# Nanobody mutations against a Planctomycetaceae heme biosynthesis enzyme

The target was an enzyme of heme biosynthesis from Planctomycetaceae, or possibly one domain of it. The site was a mostly helical surface, with aromatic and aliphatic side chains among charged and polar ones.

Target sequence: MSRLEKLKQMLQETPQDSFLRYALALELVKAGETTSGLEALDSLIADDPDYVAAYFQKAQVLAEDEQTVLAREACQAGIVAAKRVGDAHAAGEMTAFLETLED

Starting nanobody: DVQLVESGGGLVQPGGSLRLSCAASGFISSLQVMGWFRQAPGKEREFIGAILLEVDMTFYAVSEWGRFTISRDNSKNTLYLQMNSLRPEDTAVYYCAAAKRPDSLPRIINAYWGQGTLVTVSS

The two are predicted to dock like this:
Amino acid sequence: MSRLEKLKQMLQETPQDSFLRYALALELVKAGETTSGLEALDSLIADDPDYVAAYFQKAQVLAEDEQTVLAREACQAGIVAAKRVGDAHAAGEMTAFLETLED
Amino acid sequence: DVQLVESGGGLVQPGGSLRLSCAASGFISSLQVMGWFRQAPGKEREFIGAILLEVDMTFYAVSEWGRFTISRDNSKNTLYLQMNSLRPEDTAVYYCAAAKRPDSLPRIINAYWGQGTLVTVSS
């Protein structure tokens, strides 16, 4: 059974587990299903807007896919989320990443 | 019941490396996630990263991107934290944690904890 299939099976047991939803999204991107992976990250963020790592991963996936404007937007939203939960280190890392991106 | 015992802490110079170990024992078959946290003096406990045991997938807090690596041995009873390029601000007590539900670990809810191991980064 592939890692992707195992993650889907685990999610059948606990469909709202944010950590598992995040893991599935990353595995979808790794498998080449980038659109499905980004949709899964968007869905996770909608249901758990304080899940800071999801914003950062979305920004990185978009940047690698050369969608720089969308990557900056995701990163900026992630900085806001990190500040909302009091995670100054995460806000700093995402700010540094944002500075590496060009319009 | 689950017991976690950390080891490998100590004094290290800035720029150095250190590997922490966490031995797990007891009723560990129901655990789905293990991970590492740290707590600097006067600060809240901070999530470093975790591993999903069923699929061997590792995840890291945004703040720890690139310097730390989580792994485990083939027995799956020992978790490791490899720390590179250490800085004085990495000085903290490092805790191993485990949980039945993956979401519980980053949220610090219904987790099992070790006693911690001190890492001091100083010249």

Numbering is sequential along each chain, with no antibody scheme. In the starting model, the binder's CDR2 lay against target residues including R3, M10, F19 and A23. Its CDR3 met target D17, F19 and L20, and its framework reached target F56 and H89. Every structure here, like every gain, loss or tie, was computed rather than measured.

## P102F

Binder P102, in CDR3, rested against target D17, F19 and L20. With phenylalanine in its place, the variant ranked far lower than the starting design, which remained the incumbent, or best design so far. The complex could not be modelled reliably, leaving no new contacts to interpret. Proline is compact and restricts the backbone, so a large aromatic residue may have disturbed both the fit and the loop's shape.

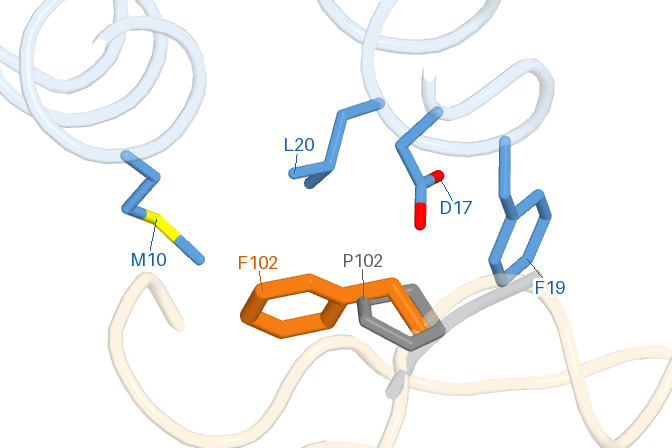
P102F beside target M10, D17, F19 and L20, with the old side chain in gray, the new one in orange and target residues in blue. Only one of the repeated predictions is pictured each time, with dashes for its possible hydrogen bonds; the text goes by what most predictions agree on, which may be fewer bonds.

## M57I

In CDR2, binder M57 touched target R3, L7 and A23 and was changed to isoleucine. Predicted affinity decreased. I57 still met target R3 and L7 but exchanged A23 for E27, while binder V55 lost its packing against R3 and L7. Isoleucine branches close to the backbone and probably could not follow the path of the longer, more flexible methionine.

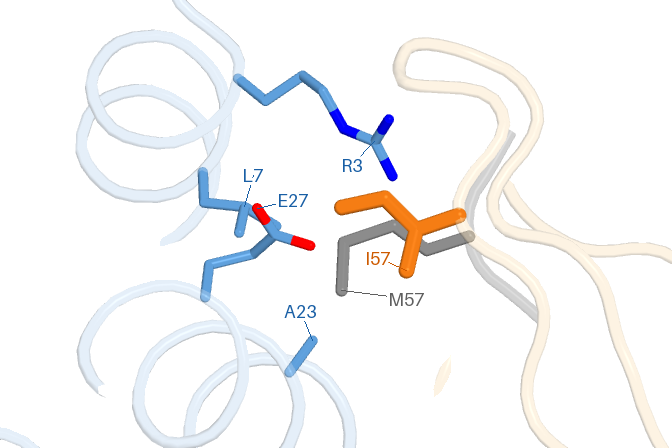
M57I with target R3, L7, A23 and E27.

## E54Y

Tyrosine replaced binder E54, a CDR2 residue that leaned on target M10. The variant was a better predicted binder and became the incumbent. Y54 kept the M10 contact, lay against target K6 and formed a hydrogen bond to target Q9. Binder Q32 also came into contact with M10. The ring probably offered a broader surface to the methionine and to the lysine's hydrocarbon stem, while retaining a polar group for hydrogen bonding.

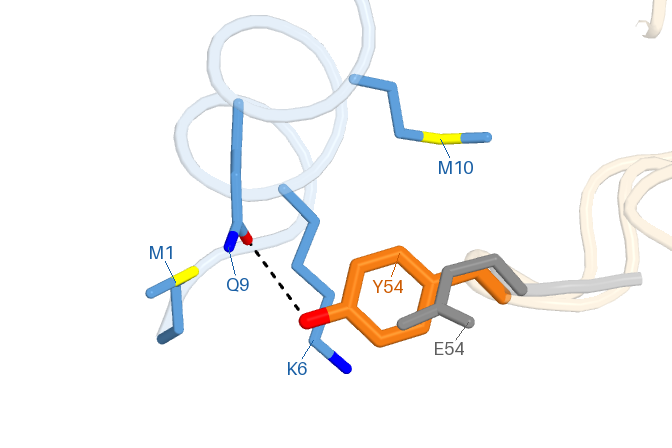
E54Y among target M1, K6, Q9 and M10.

## V33P

On the E54Y background, binder V33 in CDR1, which only grazed target F19, was mutated to proline. This variant came out far behind in the prediction and had no dependable binding geometry. So faint a contact hardly accounted for the loss. Proline removes a backbone hydrogen-bond donor and may have distorted the nanobody where CDR1 enters a strand.

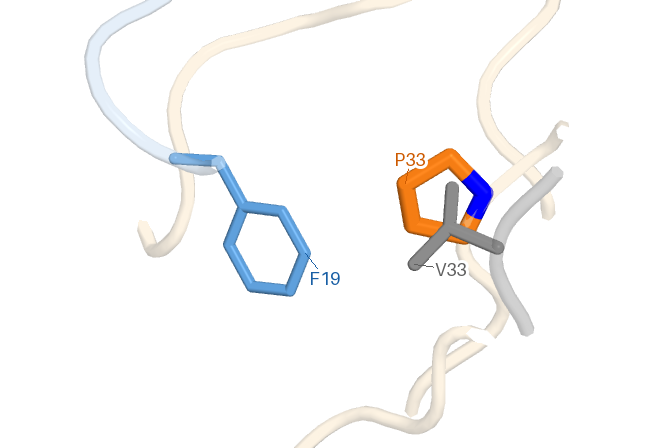
V33P and target F19.

## F59Y

Binder F59, in CDR2, sat among target F19, Y22, A23 and L26. Adding a hydroxyl to make tyrosine gave a much poorer predicted binder than the incumbent. Y59 touched the same residues, and binder D56 gained a backbone hydrogen bond to target R3, so the contacts did not explain the drop. One possibility was the cost of burying a hydroxyl in a largely nonpolar patch.

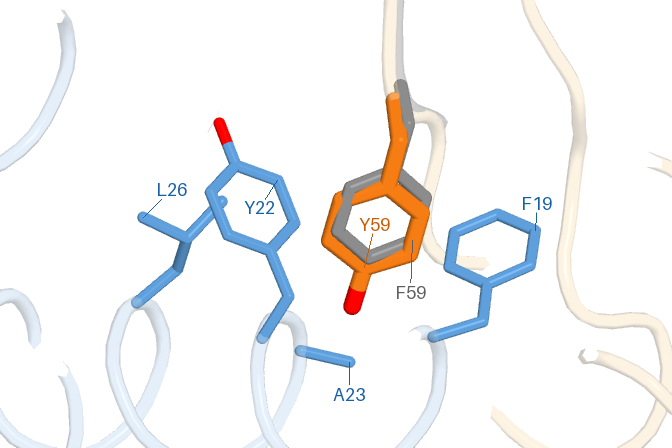
F59Y against target F19, Y22, A23 and L26.

## R107K

Binder R107 in CDR3, which formed a salt bridge with target D48, was exchanged for lysine. Predicted affinity was essentially unchanged, and the incumbent kept its arginine. K107 had no persistent contact with the target, suggesting that the bridge contributed little, as is common for ion pairs exposed to water.

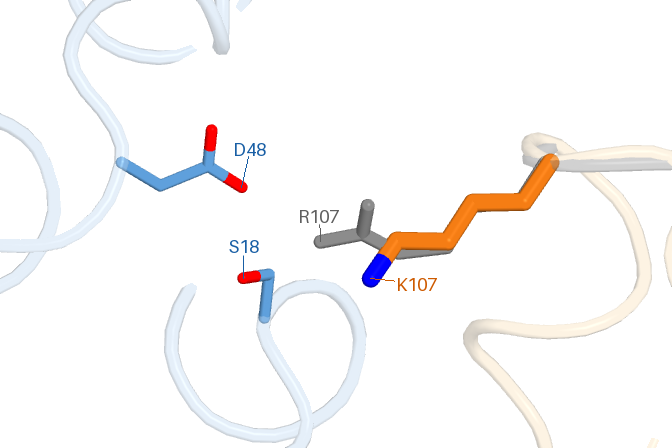
R107K with target S18 and D48.

## M57D

Aspartate was placed at binder position 57, where the incumbent's methionine lay against target R3. The variant was predicted to bind far worse, and its placement on the target was uncertain. Although an acid can pair with arginine, this short, charged side chain probably could not replace methionine's nonpolar packing. Repulsion from target E27 may also have contributed.

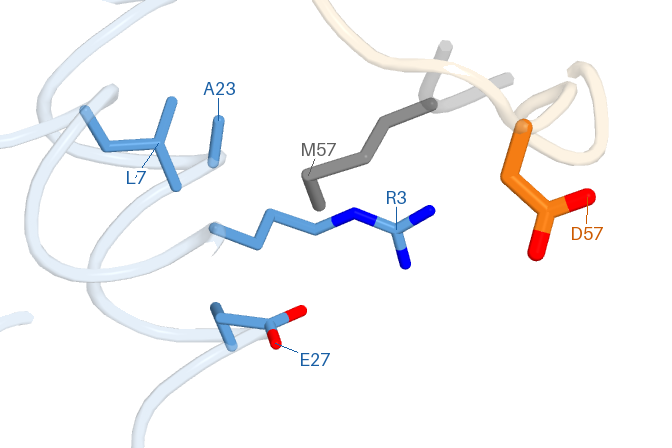
M57D laid onto the earlier design's pose, with target R3, L7, A23 and E27.

## P102I

Isoleucine took the place of binder P102 against target D17, F19 and L20. Predicted affinity fell steeply. I102 retained F19 and L20 but no longer reached D17. Packing was also lost between binder Q32 and target M10, binder L52 and target L20, and binder D103 and target D17. Losses spread across the CDRs suggested that proline helped seat the whole binding surface in a way that hydrophobicity alone could not.

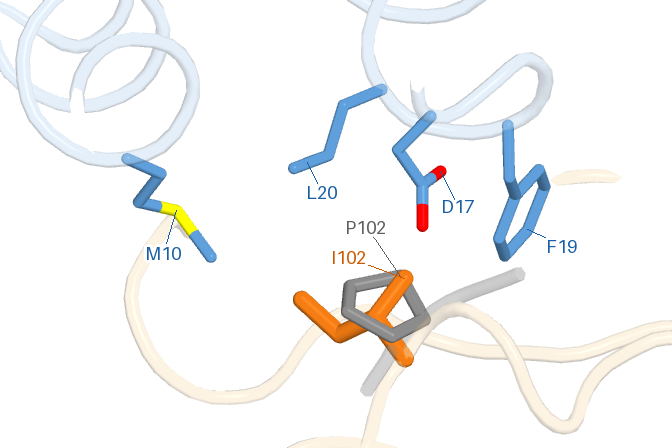
P102I with target M10, D17, F19 and L20.

## Q32K

Binder Q32, the CDR1 residue touching target M10, became lysine. The variant ranked about level with the incumbent and was not carried forward. K32 only brushed M10, which implied that close packing from this position mattered little.

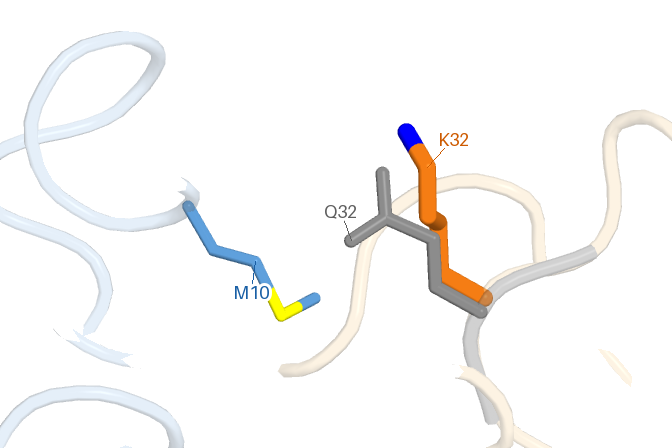
Q32K beside target M10.

## M57Y

Binder M57, in contact with target R3, was mutated to tyrosine. The result ranked far below the incumbent. Y57 left R3 and lay against target A23, L26 and E27, while binder F59 lost its contact with A23. The bulky ring appeared to intrude on the patch that F59 occupied, making its new contacts at the expense of existing ones.

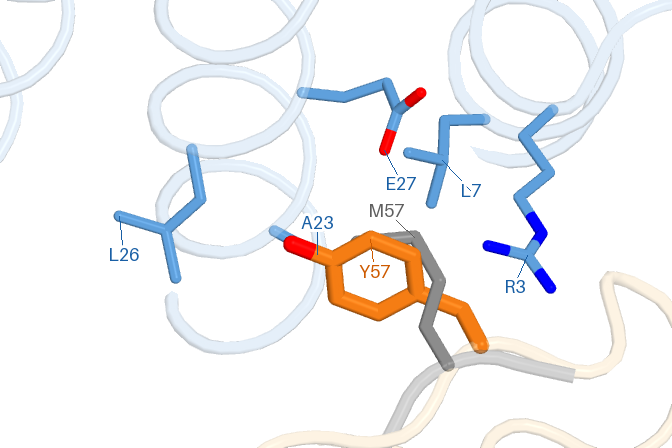
M57Y among target R3, L7, A23, L26 and E27.

## P102M

Methionine was substituted for binder P102, which met target D17, F19 and L20. This made a far poorer predicted binder. M102 touched target M10 and L20, giving up D17 and F19. As with isoleucine, binder Q32, L52 and D103 lost their packing on target M10, L20 and D17, respectively. A flexible chain presumably could not hold CDR3 in the shape that proline's ring supported.

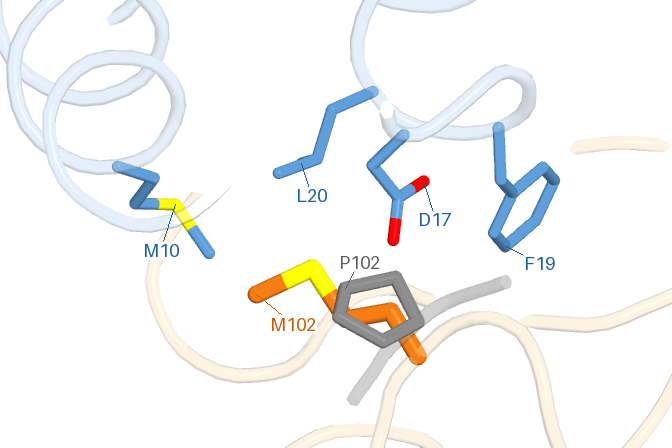
P102M near target M10, D17, F19 and L20.

## N110F

Binder N110, in CDR3, had no lasting contact with the target and was changed to phenylalanine. The prediction put the variant far behind and yielded no trustworthy arrangement of the complex. Target contacts offered no explanation. The asparagine may have supported the loop's conformation, or the aromatic ring may have favored a different one.

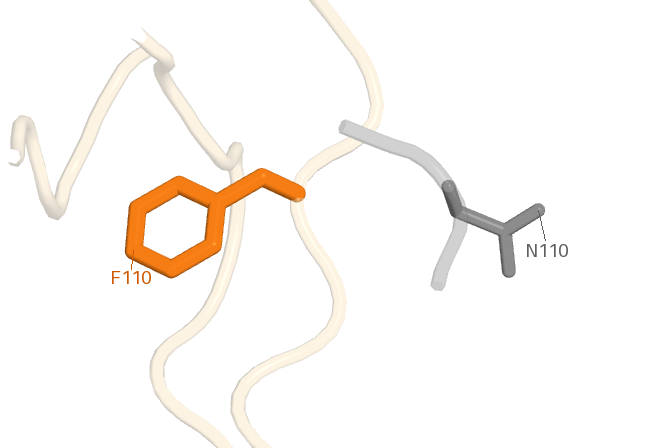
N110F laid onto the earlier design's pose, with no target residue close enough to draw.

## S104D

Aspartate replaced binder S104, another CDR3 residue without a consistent target contact. The variant ranked higher, and the incumbent became E54Y+S104D. D104 did not engage the target steadily either, but its neighbor D103 gained a hydrogen bond to the backbone of target F19. The benefit therefore seemed indirect, perhaps arising from a loop conformation that presented D103 more favorably.

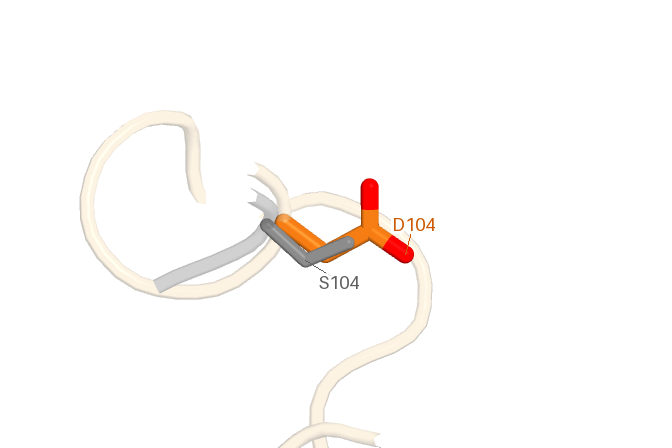
S104D, with no target residue near enough to be shown.

## R101I

Binder R101, in CDR3, made only glancing contact with target T14 and D17 and was mutated to isoleucine. Predicted affinity increased, making E54Y+S104D+R101I the incumbent.

I101 itself just skimmed target D17, and most changes lay elsewhere. Binder D103 settled against target F19 and came near the like-charged D48, while losing its packing on D17 and a hydrogen bond to the S18 backbone. Binder V55 also stopped packing against target R3. This mixed exchange did not clearly explain the gain, though a branched residue next to P102 may have steadied the loop.

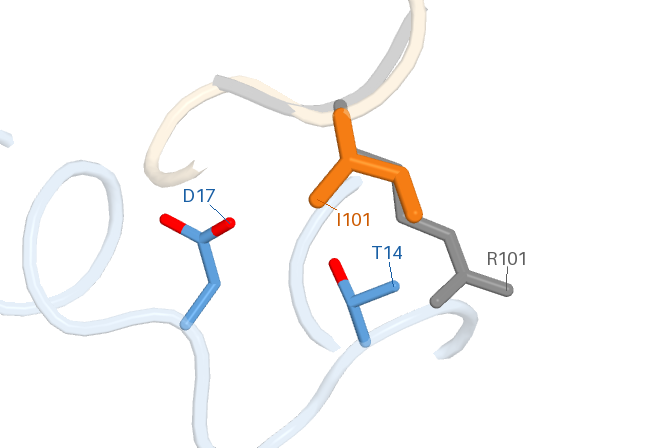
R101I with target T14 and D17.

## M57K

In this incumbent, binder M57 touched target R3 and A23. With lysine there, the nanobody was predicted to bind much worse. K57 left both for target E27, where it packed and formed a salt bridge.

Elsewhere, binder Q32 regained target M10, binder Y54 added a backbone hydrogen bond to target K6, and binder V55 shifted its packing from K6 to R3. Binder D103 moved away from target D48, and binder E46 lost a hydrogen bond to target H89. Several changes looked favorable, but they apparently could not make up for methionine's fit.

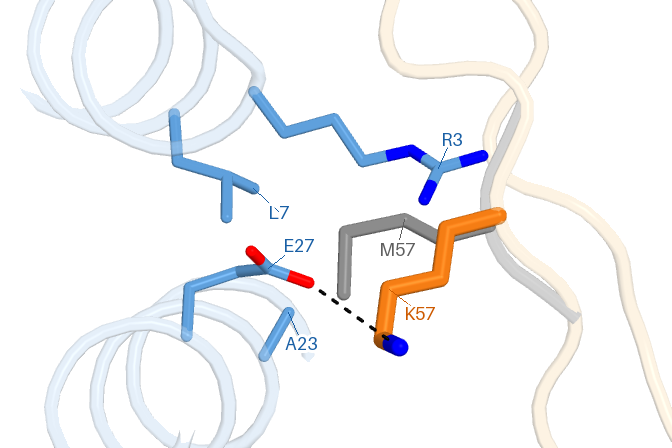
M57K beside target R3, L7, A23 and E27.

## P102L

Binder P102, still against target D17, F19 and L20, was changed to leucine. The variant ranked far lower than the incumbent, and no convincing bound structure emerged. Like phenylalanine, isoleucine and methionine, leucine supplied nonpolar surface without proline's compact ring and backbone constraint, which were probably what this position required.

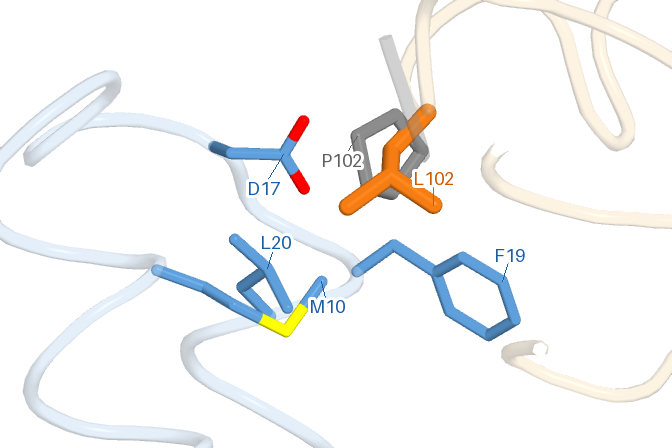
P102L with target M10, D17, F19 and L20.

## E54Y+S104D+R101I

The best design overall carried E54Y+S104D+R101I. It ranked far above the starting nanobody, and its interface was predicted with confidence.

Final sequence: DVQLVESGGGLVQPGGSLRLSCAASGFISSLQVMGWFRQAPGKEREFIGAILLYVDMTFYAVSEWGRFTISRDNSKNTLYLQMNSLRPEDTAVYYCAAAKIPDDLPRIINAYWGQGTLVTVSS

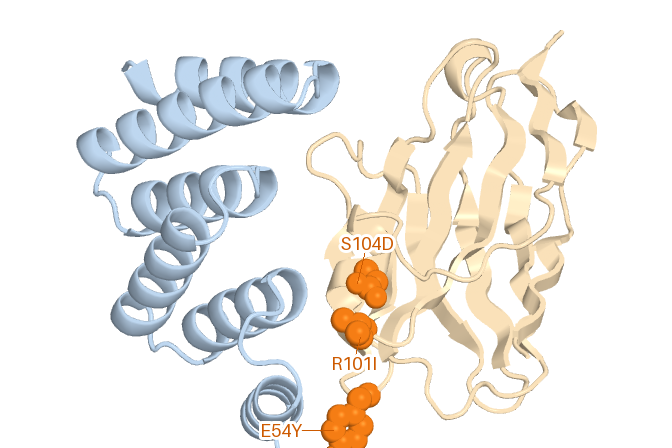
The whole final complex, with the target in pale blue, the binder in pale orange and the side chains of Y54, I101 and D104 as orange spheres.

The predictions favored close nonpolar packing around target F19, L20 and A23, supplied by binder A50, L52, M57, F59, P102 and P106. Among the residues tried, they preferred flexible, uncharged methionine at 57, phenylalanine without a hydroxyl at 59, and proline at 102. At binder position 54, tyrosine suited target K6, Q9 and M10 better than glutamate did. Backbone hydrogen bonds linked binder V55 and D56 to target R3 and binder D103 to target D17, while framework V62 covered target A53, F56 and A90, though none of these binder positions was tested.

In CDR3, the predictions also favored isoleucine at 101 and aspartate at 104, probably through loop shape, and they tolerated lysine at 107, as they did at 32 in CDR1. The binder changes they disfavored were branching, charge or an aromatic ring at 57, tyrosine at 59, larger hydrophobic residues at 102, proline at 33 and phenylalanine at 110.